# Fitting a nanobody to a LytTR family regulator

The site on this target, a LytTR family transcriptional regulator from Pinibacter, posed a problem of mixed chemistry. Phenylalanines and a proline lay among acids, lysines and glutamines on a surface of strands and loops, so a binder had to cover nonpolar patches without stranding their polar neighbours. All structures and rankings here were computational predictions, not measurements of binding.

Target sequence, possibly a single domain: MKSYFFVRHNSMMHKVNFSEIVFIEGCRNYVKIHTQVNMFMSLANMKDLEDVLPGDQFIRIHKSFIVNVDKINLLSKNEVCINKQQCFPVGETFRDKVDSFISSNLI

Starting nanobody (VHH): EVQLVESGGGLVQAGGSLRLSCVASGIIVDLSALAWYRQPPGNERDWVATIVQEDLDYADSVKGRFTVSRDNAKNTLYLQMNSLEPEDTATYYCWDIVLRIWGQGTLVTVSS

This is the structural model for those sequences.
């Protein structure tokens, strides 16, 4: 079971552990992988990353956003927030998935 | 330094229209993940709309009435608000999601 991948950064291959990832941003033909301290760009698309990343640790909430579930502190059908102030919109076609995630984790 | 500056708010009667502007500096609007939020008096900020690349997303309460657009030559994000209702009364904010930068806000008051 994979817990990391490598990304190219400044002519070197940088190891990125999945636990370091906060969110991933889609940018047409590439993605920006955001950690607490760095941002890495990769020639991958959101679908490829969604398939590689563990489905129990990451949720795609928008055409352009995948979020690490361990970093979420607020949730609604319209927004997913890491910290109270950084909130990502839930895309319309992703609402059912987010609703299911909420229902499965609500006590 | 990144700045977002909203304008275009004011007093309007129900059923009216307004266009809000968010002029950006230090970022390129066409390449940014930007959103409109609003804060009704005495309430929390609510999401209104988001534009990311070619994707536009709207809150259910404004869908069909509000339209987001960009003017790349002016580096400006717009919110066209039609069929305004008293419930739309709020301070409207422009927000850069990734950089976590708010504008100062522009007040919209919709009278019945």

Residues are numbered sequentially along each chain, not by an antibody scheme. The starting design served as the first lead, and each round was made from and compared with the current lead.

## Round 1: p.Asp55Asn

The p.Asp55Asn mutation ranked lower than the starting design. In CDR2, Asp55 had lain against target Lys63 and formed a salt bridge with it. Asparagine kept the shape but removed the charge, and the variant could not be placed reliably on the target, suggesting that the carboxylate mattered.

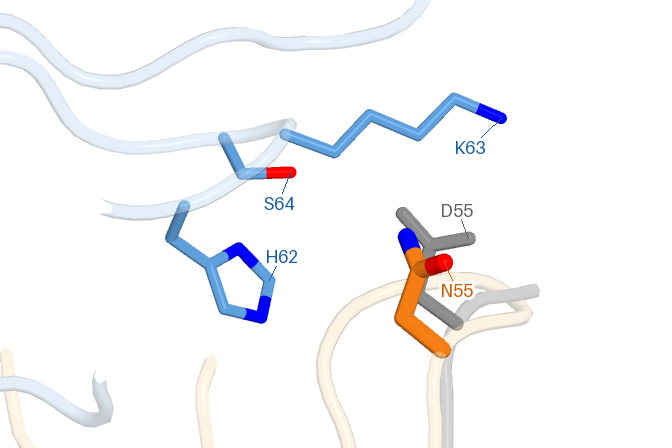
The p.Asp55Asn mutation beside target His62, Lys63 and Ser64, with the old side chain gray, the new one orange and target residues blue. These views use one predicted model apiece and draw its polar contacts as dashes; the discussion ignores those that don't recur across predictions.

## Round 2: p.Val98Arg

With p.Val98Arg, the design ranked far lower. Val98 in CDR3 had rested on the ring of target Phe23, whereas the arginine variant had no dependable binding mode. A long, charged side chain probably suited that nonpolar contact poorly.

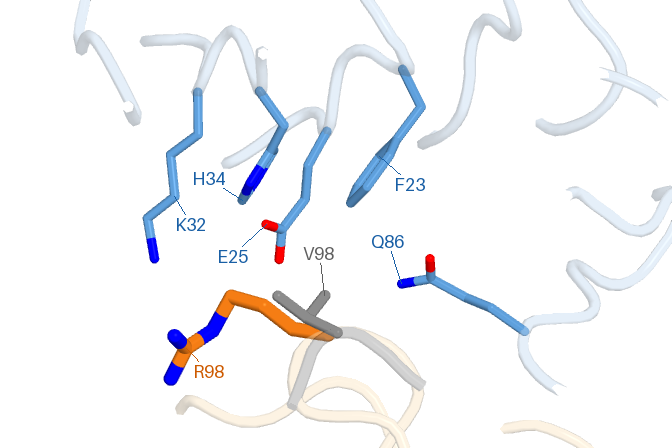
The p.Val98Arg variant laid onto the earlier design's pose, near target Phe23, Glu25 and His34.

## Round 3: p.Val98Gly

The p.Val98Gly variant ranked much lower, and its position on the target was uncertain. Glycine left no side chain to meet target Phe23 and may also have loosened CDR3. Valine's compact hydrocarbon appeared to be useful in its own right.

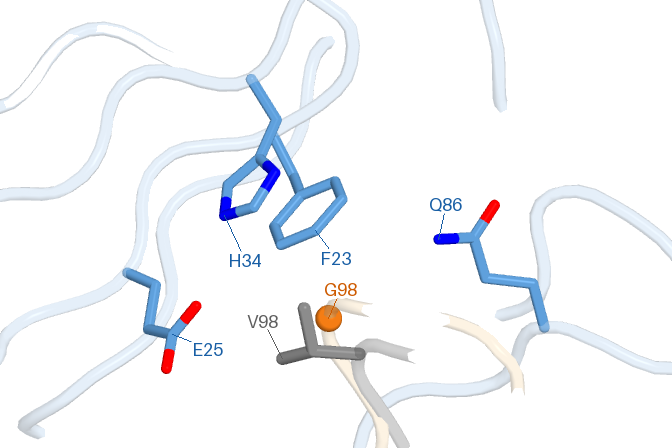
Close-up of p.Val98Gly with target Phe23, Glu25, His34 and Gln86.

## Round 4: p.Thr50Arg + p.Trp95Asn

Together, p.Thr50Arg + p.Trp95Asn ranked higher and became the current lead. In CDR2, Thr50 had touched only target Pro89. Arginine kept that contact, lay along target Glu79 in a salt bridge and hydrogen-bonded to the backbone of target Asn78. In CDR3, Trp95 had leaned on target Gln85, which the smaller asparagine only grazed.

Elsewhere, binder Asp55 gained a hydrogen bond to target His62, and binder Val98 reached target Glu25 and Phe65. Because the mutations arrived together, this round could not credit either one.

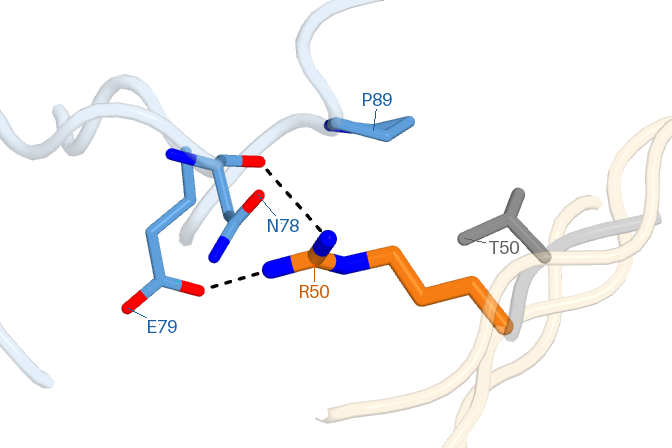
Close-up of p.Thr50Arg with target Asn78, Glu79 and Pro89.

## Round 5: p.Arg50Met

The p.Arg50Met mutation ranked far below the current lead. Methionine stayed on target Pro89 but gave up Asn78 and Glu79, settling against His62 and Phe65 instead. Binder Val52 and Asp55 lost interactions with target His62, and binder Glu54 lost a salt bridge to target Lys63. Gains by binder Gln53 at target Cys27 and binder Asp57 at target His62 did not compensate. The methionine may have intruded where the rest of CDR2 needed to sit.

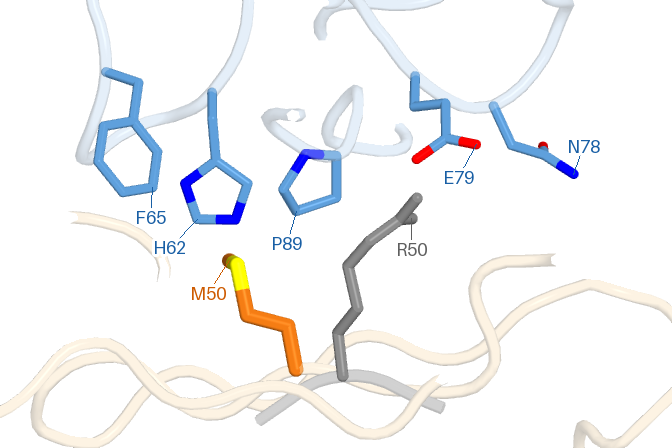
Close-up of p.Arg50Met among target His62, Phe65, Glu79 and Pro89.

## Round 6: p.Val98Leu

A much lower ranking followed p.Val98Leu. In the current lead, Val98 fitted against target Phe23, Glu25 and Phe65 and made a backbone hydrogen bond to target Gln86. The leucine variant yielded no trustworthy complex, although it was just as nonpolar. Taken with arginine and glycine, this implied a need for valine's size and its branching close to the backbone.

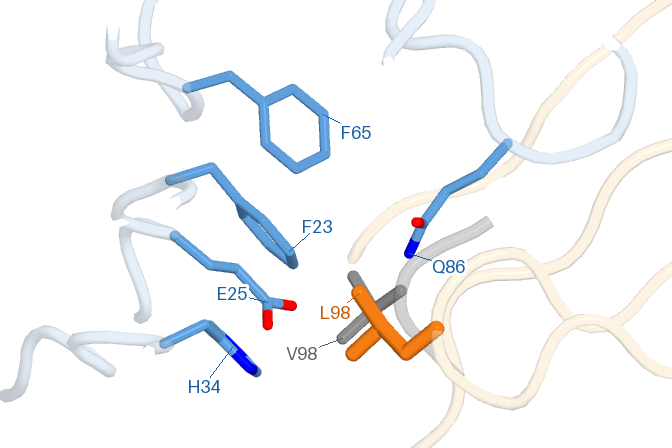
Close-up of p.Val98Leu with target Phe23, Glu25, Phe65 and Gln86.

## Round 7: p.Ile97Met

The p.Ile97Met variant ranked about level with the current lead, which was retained. Ile97 in CDR3 had made a backbone hydrogen bond to target Gln86 and pressed against target Phe88. Methionine preserved both and also reached target Phe65, to no evident benefit. The position seemed to accept more than one sizeable hydrophobic shape.

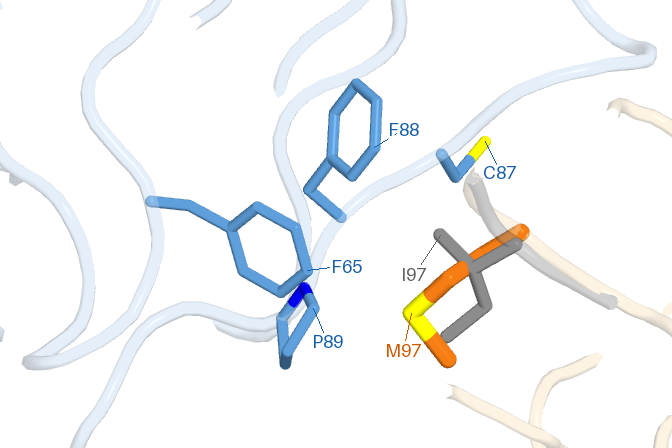
Close-up of p.Ile97Met with target Phe65, Phe88 and Pro89.

## Round 8: p.Glu54Ile

The design carrying p.Glu54Ile ranked far lower. Glu54 in CDR2 had formed a salt bridge with target Lys63, but isoleucine hardly reached the lysine and could not pair with its charge. This loop of the target appeared to prefer an acidic partner.

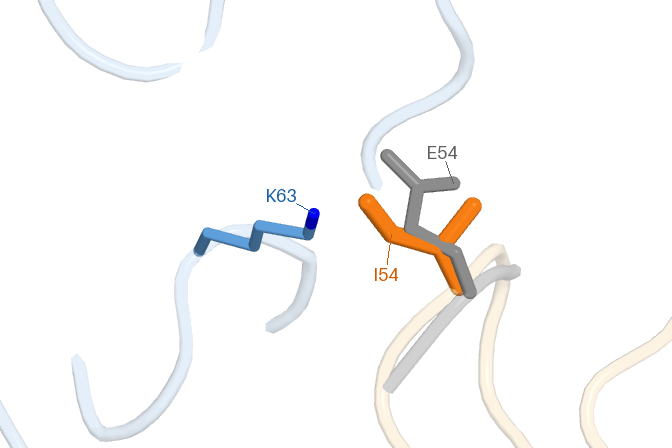
Close-up of p.Glu54Ile beside target Lys63.

## Round 9: p.Asp55Asn

Made on the round 4 design, p.Asp55Asn ranked much lower. Here Asp55 touched and hydrogen-bonded to target His62 as well as pairing with target Lys63. Once more, the amide left the complex poorly defined. Asparagine could still form hydrogen bonds, so the missing charge was the likelier cause.

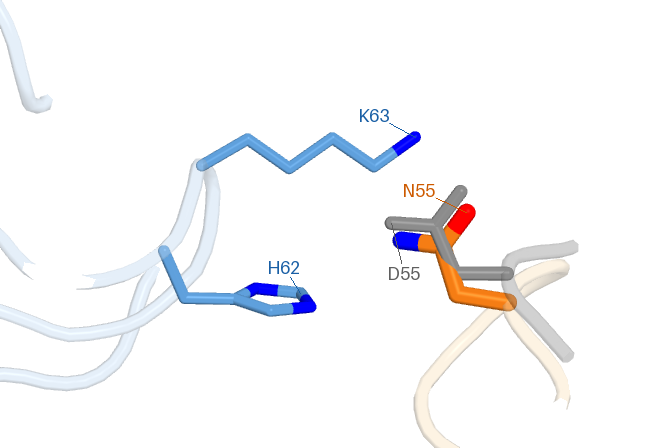
Close-up of p.Asp55Asn with target His62 and Lys63.

## Round 10: p.Asn95Tyr + p.Arg100Tyr

The pair p.Asn95Tyr + p.Arg100Tyr ranked well below the current lead, a large drop. In CDR3, Asn95 had only brushed target Gln85, while Arg100 lay against target Gln86. With both tyrosines, no convincing arrangement emerged. The rings may have crowded this edge of the site, but their effects could not be separated.

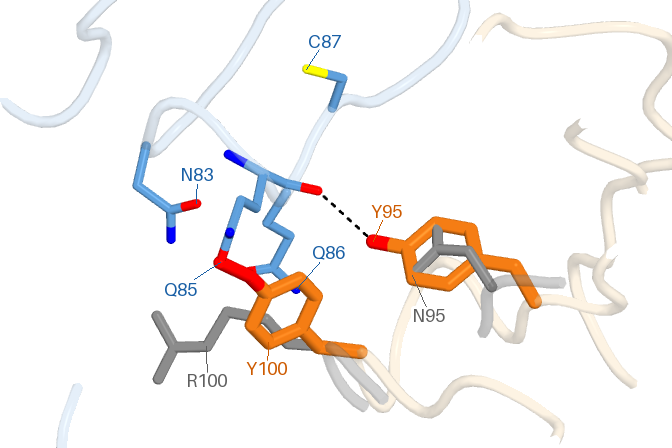
Close-up of p.Asn95Tyr + p.Arg100Tyr near target Asn83, Gln85, Gln86 and Cys87.

## Round 11: p.Asp55Ser

With p.Asp55Ser, the design ranked far lower and could not be docked with confidence. Serine's short, neutral hydroxyl apparently could not replace the aspartate's hydrogen bond to target His62 and salt bridge to target Lys63. As with asparagine, polarity alone seemed insufficient.

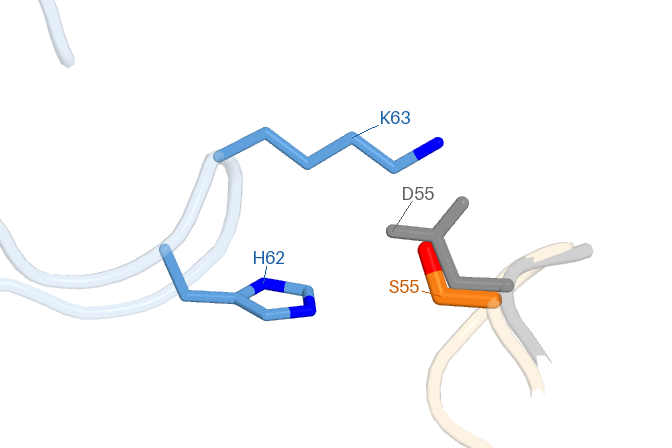
Close-up of p.Asp55Ser with target His62 and Lys63.

## Round 12: p.Arg100Ile

The p.Arg100Ile mutation ranked higher and was carried forward in the current lead. Arg100 had lain against target Gln86 without forming a salt bridge, whereas isoleucine nestled against both Gln85 and Gln86. Glutamines have nonpolar stems beneath their amides, and a compact hydrocarbon plausibly covered these better than a flexible, charged chain.

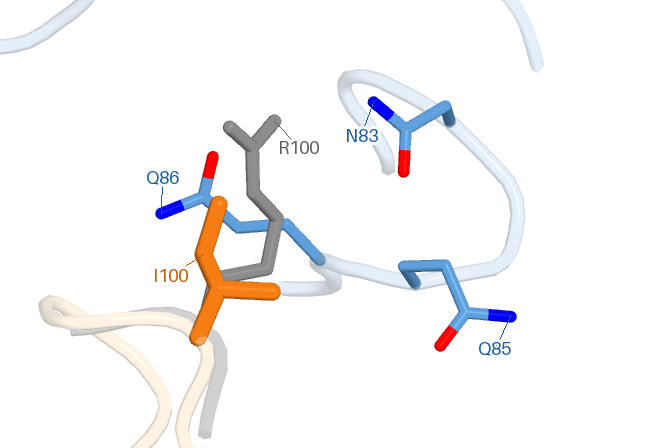
Close-up of p.Arg100Ile with target Asn83, Gln85 and Gln86.

## Round 13: p.Asn95Trp

Restoring the starting residue with p.Asn95Trp ranked far lower. Asn95 had no persistent target contact in the current lead. Tryptophan regained its contact with target Gln85, but the binder's framework Trp102 lost a hydrogen bond to that same residue. Isolated in this way, asparagine looked valuable for the room it left, a reading also consistent with the tyrosine in round 10.

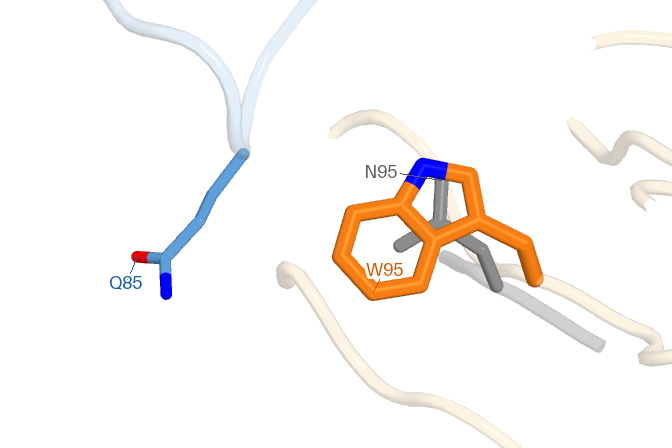
Close-up of p.Asn95Trp beside target Gln85.

## Round 14: p.Asp55Leu

The p.Asp55Leu variant ranked much lower, with no credible placement on the target. In this lead, Asp55 touched and hydrogen-bonded to target His62, though it no longer showed the salt bridge to target Lys63. Leucine's side chain offered neither hydrogen bonding nor charge. All three replacements pointed to a need for a carboxylate near this histidine and lysine.

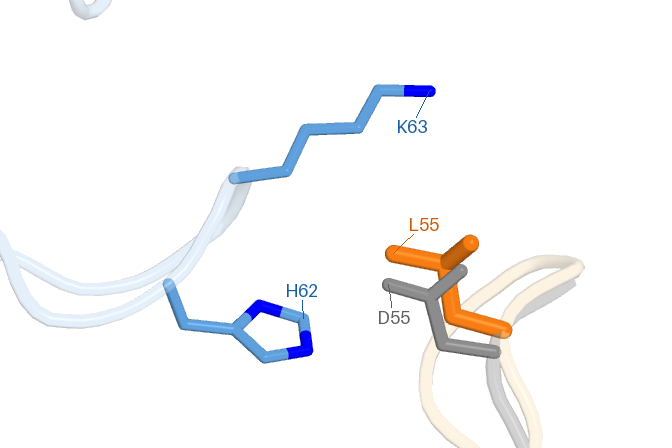
Close-up of p.Asp55Leu with target His62 and Lys63.

## Round 15: p.Asp30Glu

The ranking was essentially unchanged by p.Asp30Glu, and the mutation was not kept. Neither acid at this CDR1 position held a lasting contact with the target, so the extra methylene had little to act on.

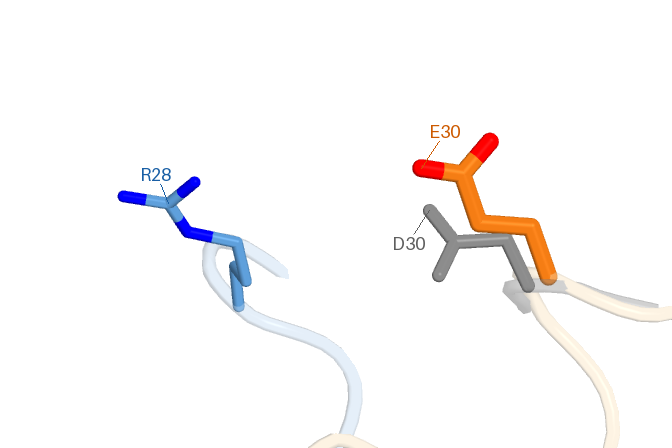
Close-up of p.Asp30Glu with target Arg28.

## Round 16: p.Ile97Ala

With p.Ile97Ala, the design ranked far lower. Alanine kept the backbone hydrogen bond to target Gln86 and still touched target Phe88, but neighbouring binder Val98 lost its own backbone bond to Gln86. Since methionine had been tolerated, nonpolar bulk at position 97 probably helped seat CDR3 along the target strand.

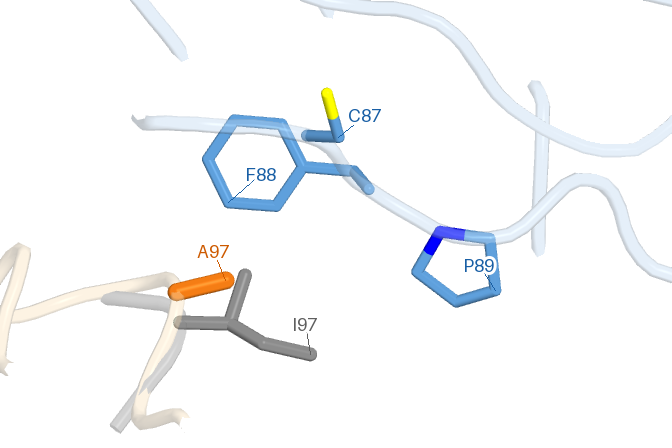
Close-up of p.Ile97Ala with target Cys87, Phe88 and Pro89.

## Round 17: p.Arg50Thr

The reversion p.Arg50Thr ranked far higher and became the current lead. Threonine surrendered arginine's salt bridge to target Glu79 and touched only target Pro89. In exchange, the binder's framework drew in: Tyr37 and Trp47 settled against target Glu79, and Asp60 formed a salt bridge with target Lys77. Binder Val98 lost contact with target Phe65.

A short side chain seemingly allowed a closer fit than either long one. Arginine's salt bridge may have made it the better of those two, but the gain in round 4 now looked more likely to have come from Asn95.

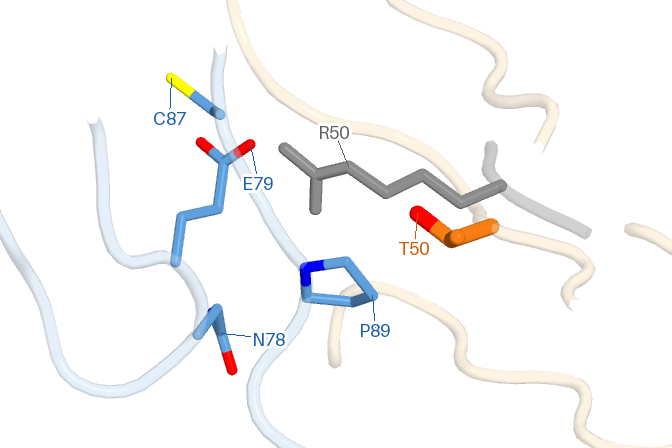
Close-up of p.Arg50Thr with target Asn78, Glu79 and Pro89.

## Round 18: p.Leu31Phe + p.Ile97Gln

Combined, p.Leu31Phe + p.Ile97Gln ranked much lower. Leu31 in CDR1 had made no regular target contact, and phenylalanine only skimmed target Arg28. Gln97 kept the backbone hydrogen bond to target Gln86 and added a bond to the backbone of target Cys87, but lost isoleucine's contact with target Phe88. Binder Trp102 also stopped resting on target Gln85. Uncovering Phe88 was a plausible cause, although neither mutation was tested alone.

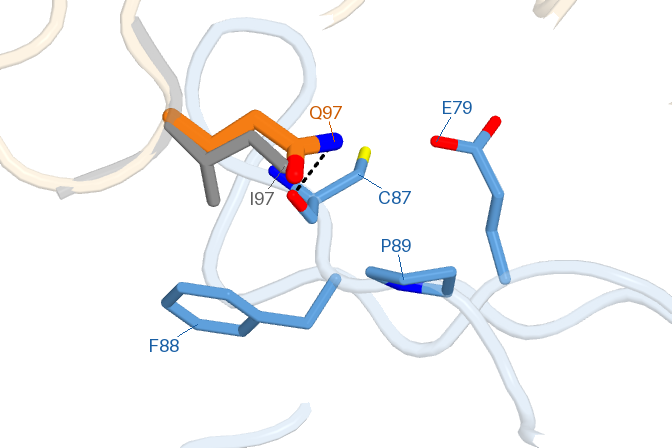
Close-up of p.Ile97Gln with target Glu79, Cys87, Phe88 and Pro89.

## Round 19: p.Gln53Asn

The p.Gln53Asn variant ranked about the same as the current lead and was not adopted. Both amides at this CDR2 position hydrogen-bonded to target Ser64 and the backbone of target Gly26, so either length seemed adequate.

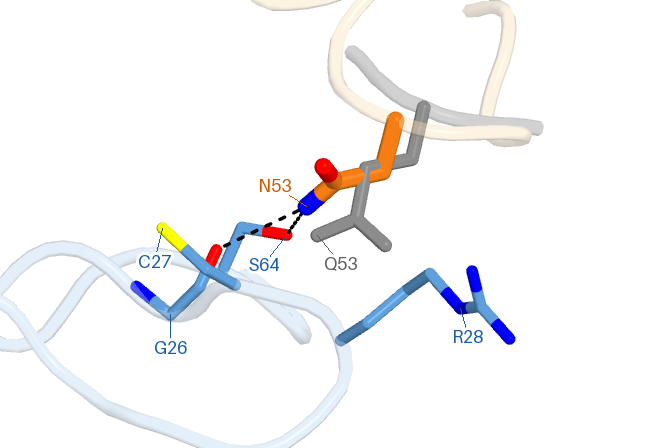
Close-up of p.Gln53Asn with target Gly26, Cys27, Arg28 and Ser64.

## The best design

The round 17 design was the best overall, ranking far higher than the start with a confidently predicted interface. With threonine restored at position 50, it differed from the start only by p.Trp95Asn + p.Arg100Ile.

Final sequence: EVQLVESGGGLVQAGGSLRLSCVASGIIVDLSALAWYRQPPGNERDWVATIVQEDLDYADSVKGRFTVSRDNAKNTLYLQMNSLEPEDTATYYCNDIVLIIWGQGTLVTVSS

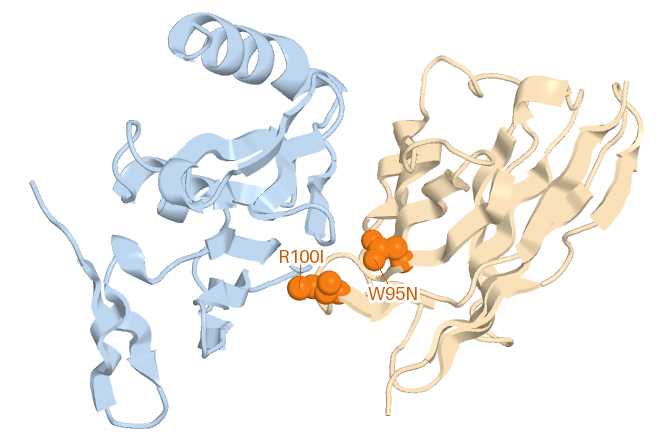
The whole final complex, with the target pale blue, the binder pale orange and the side chains that differ from the start as orange spheres.

## What this target wants

The predictions favored a CDR3 held to target Gln86 by backbone hydrogen bonds from binder residues 97 and 98. That arrangement did best with isoleucine or methionine at 97 against target Phe88, valine at 98 on target Phe23, and isoleucine at 100 across target Gln85 and Gln86. Asparagine at 95 appeared to leave room for binder Trp102 to engage target Gln85.

In CDR2, the predictions favored aspartate at 55 beside target His62 and an amide at 53 for target Gly26 and Ser64, with Val52 left covering target His62 and Phe65. Glutamate at 54 outranked isoleucine, although its salt bridge was absent from the final interface. A small threonine at 50 sat on target Pro89, while framework Tyr37 and Trp47 met target Glu79 and framework Asp60 paired with target Lys77.

The changes predicted to do harm were removing the acids at 54 or 55, resizing Val98, shrinking residue 97, and placing long side chains at 50 or a large ring at 95. Throughout, an added contact proved a poor bargain when it cost neighbouring residues theirs.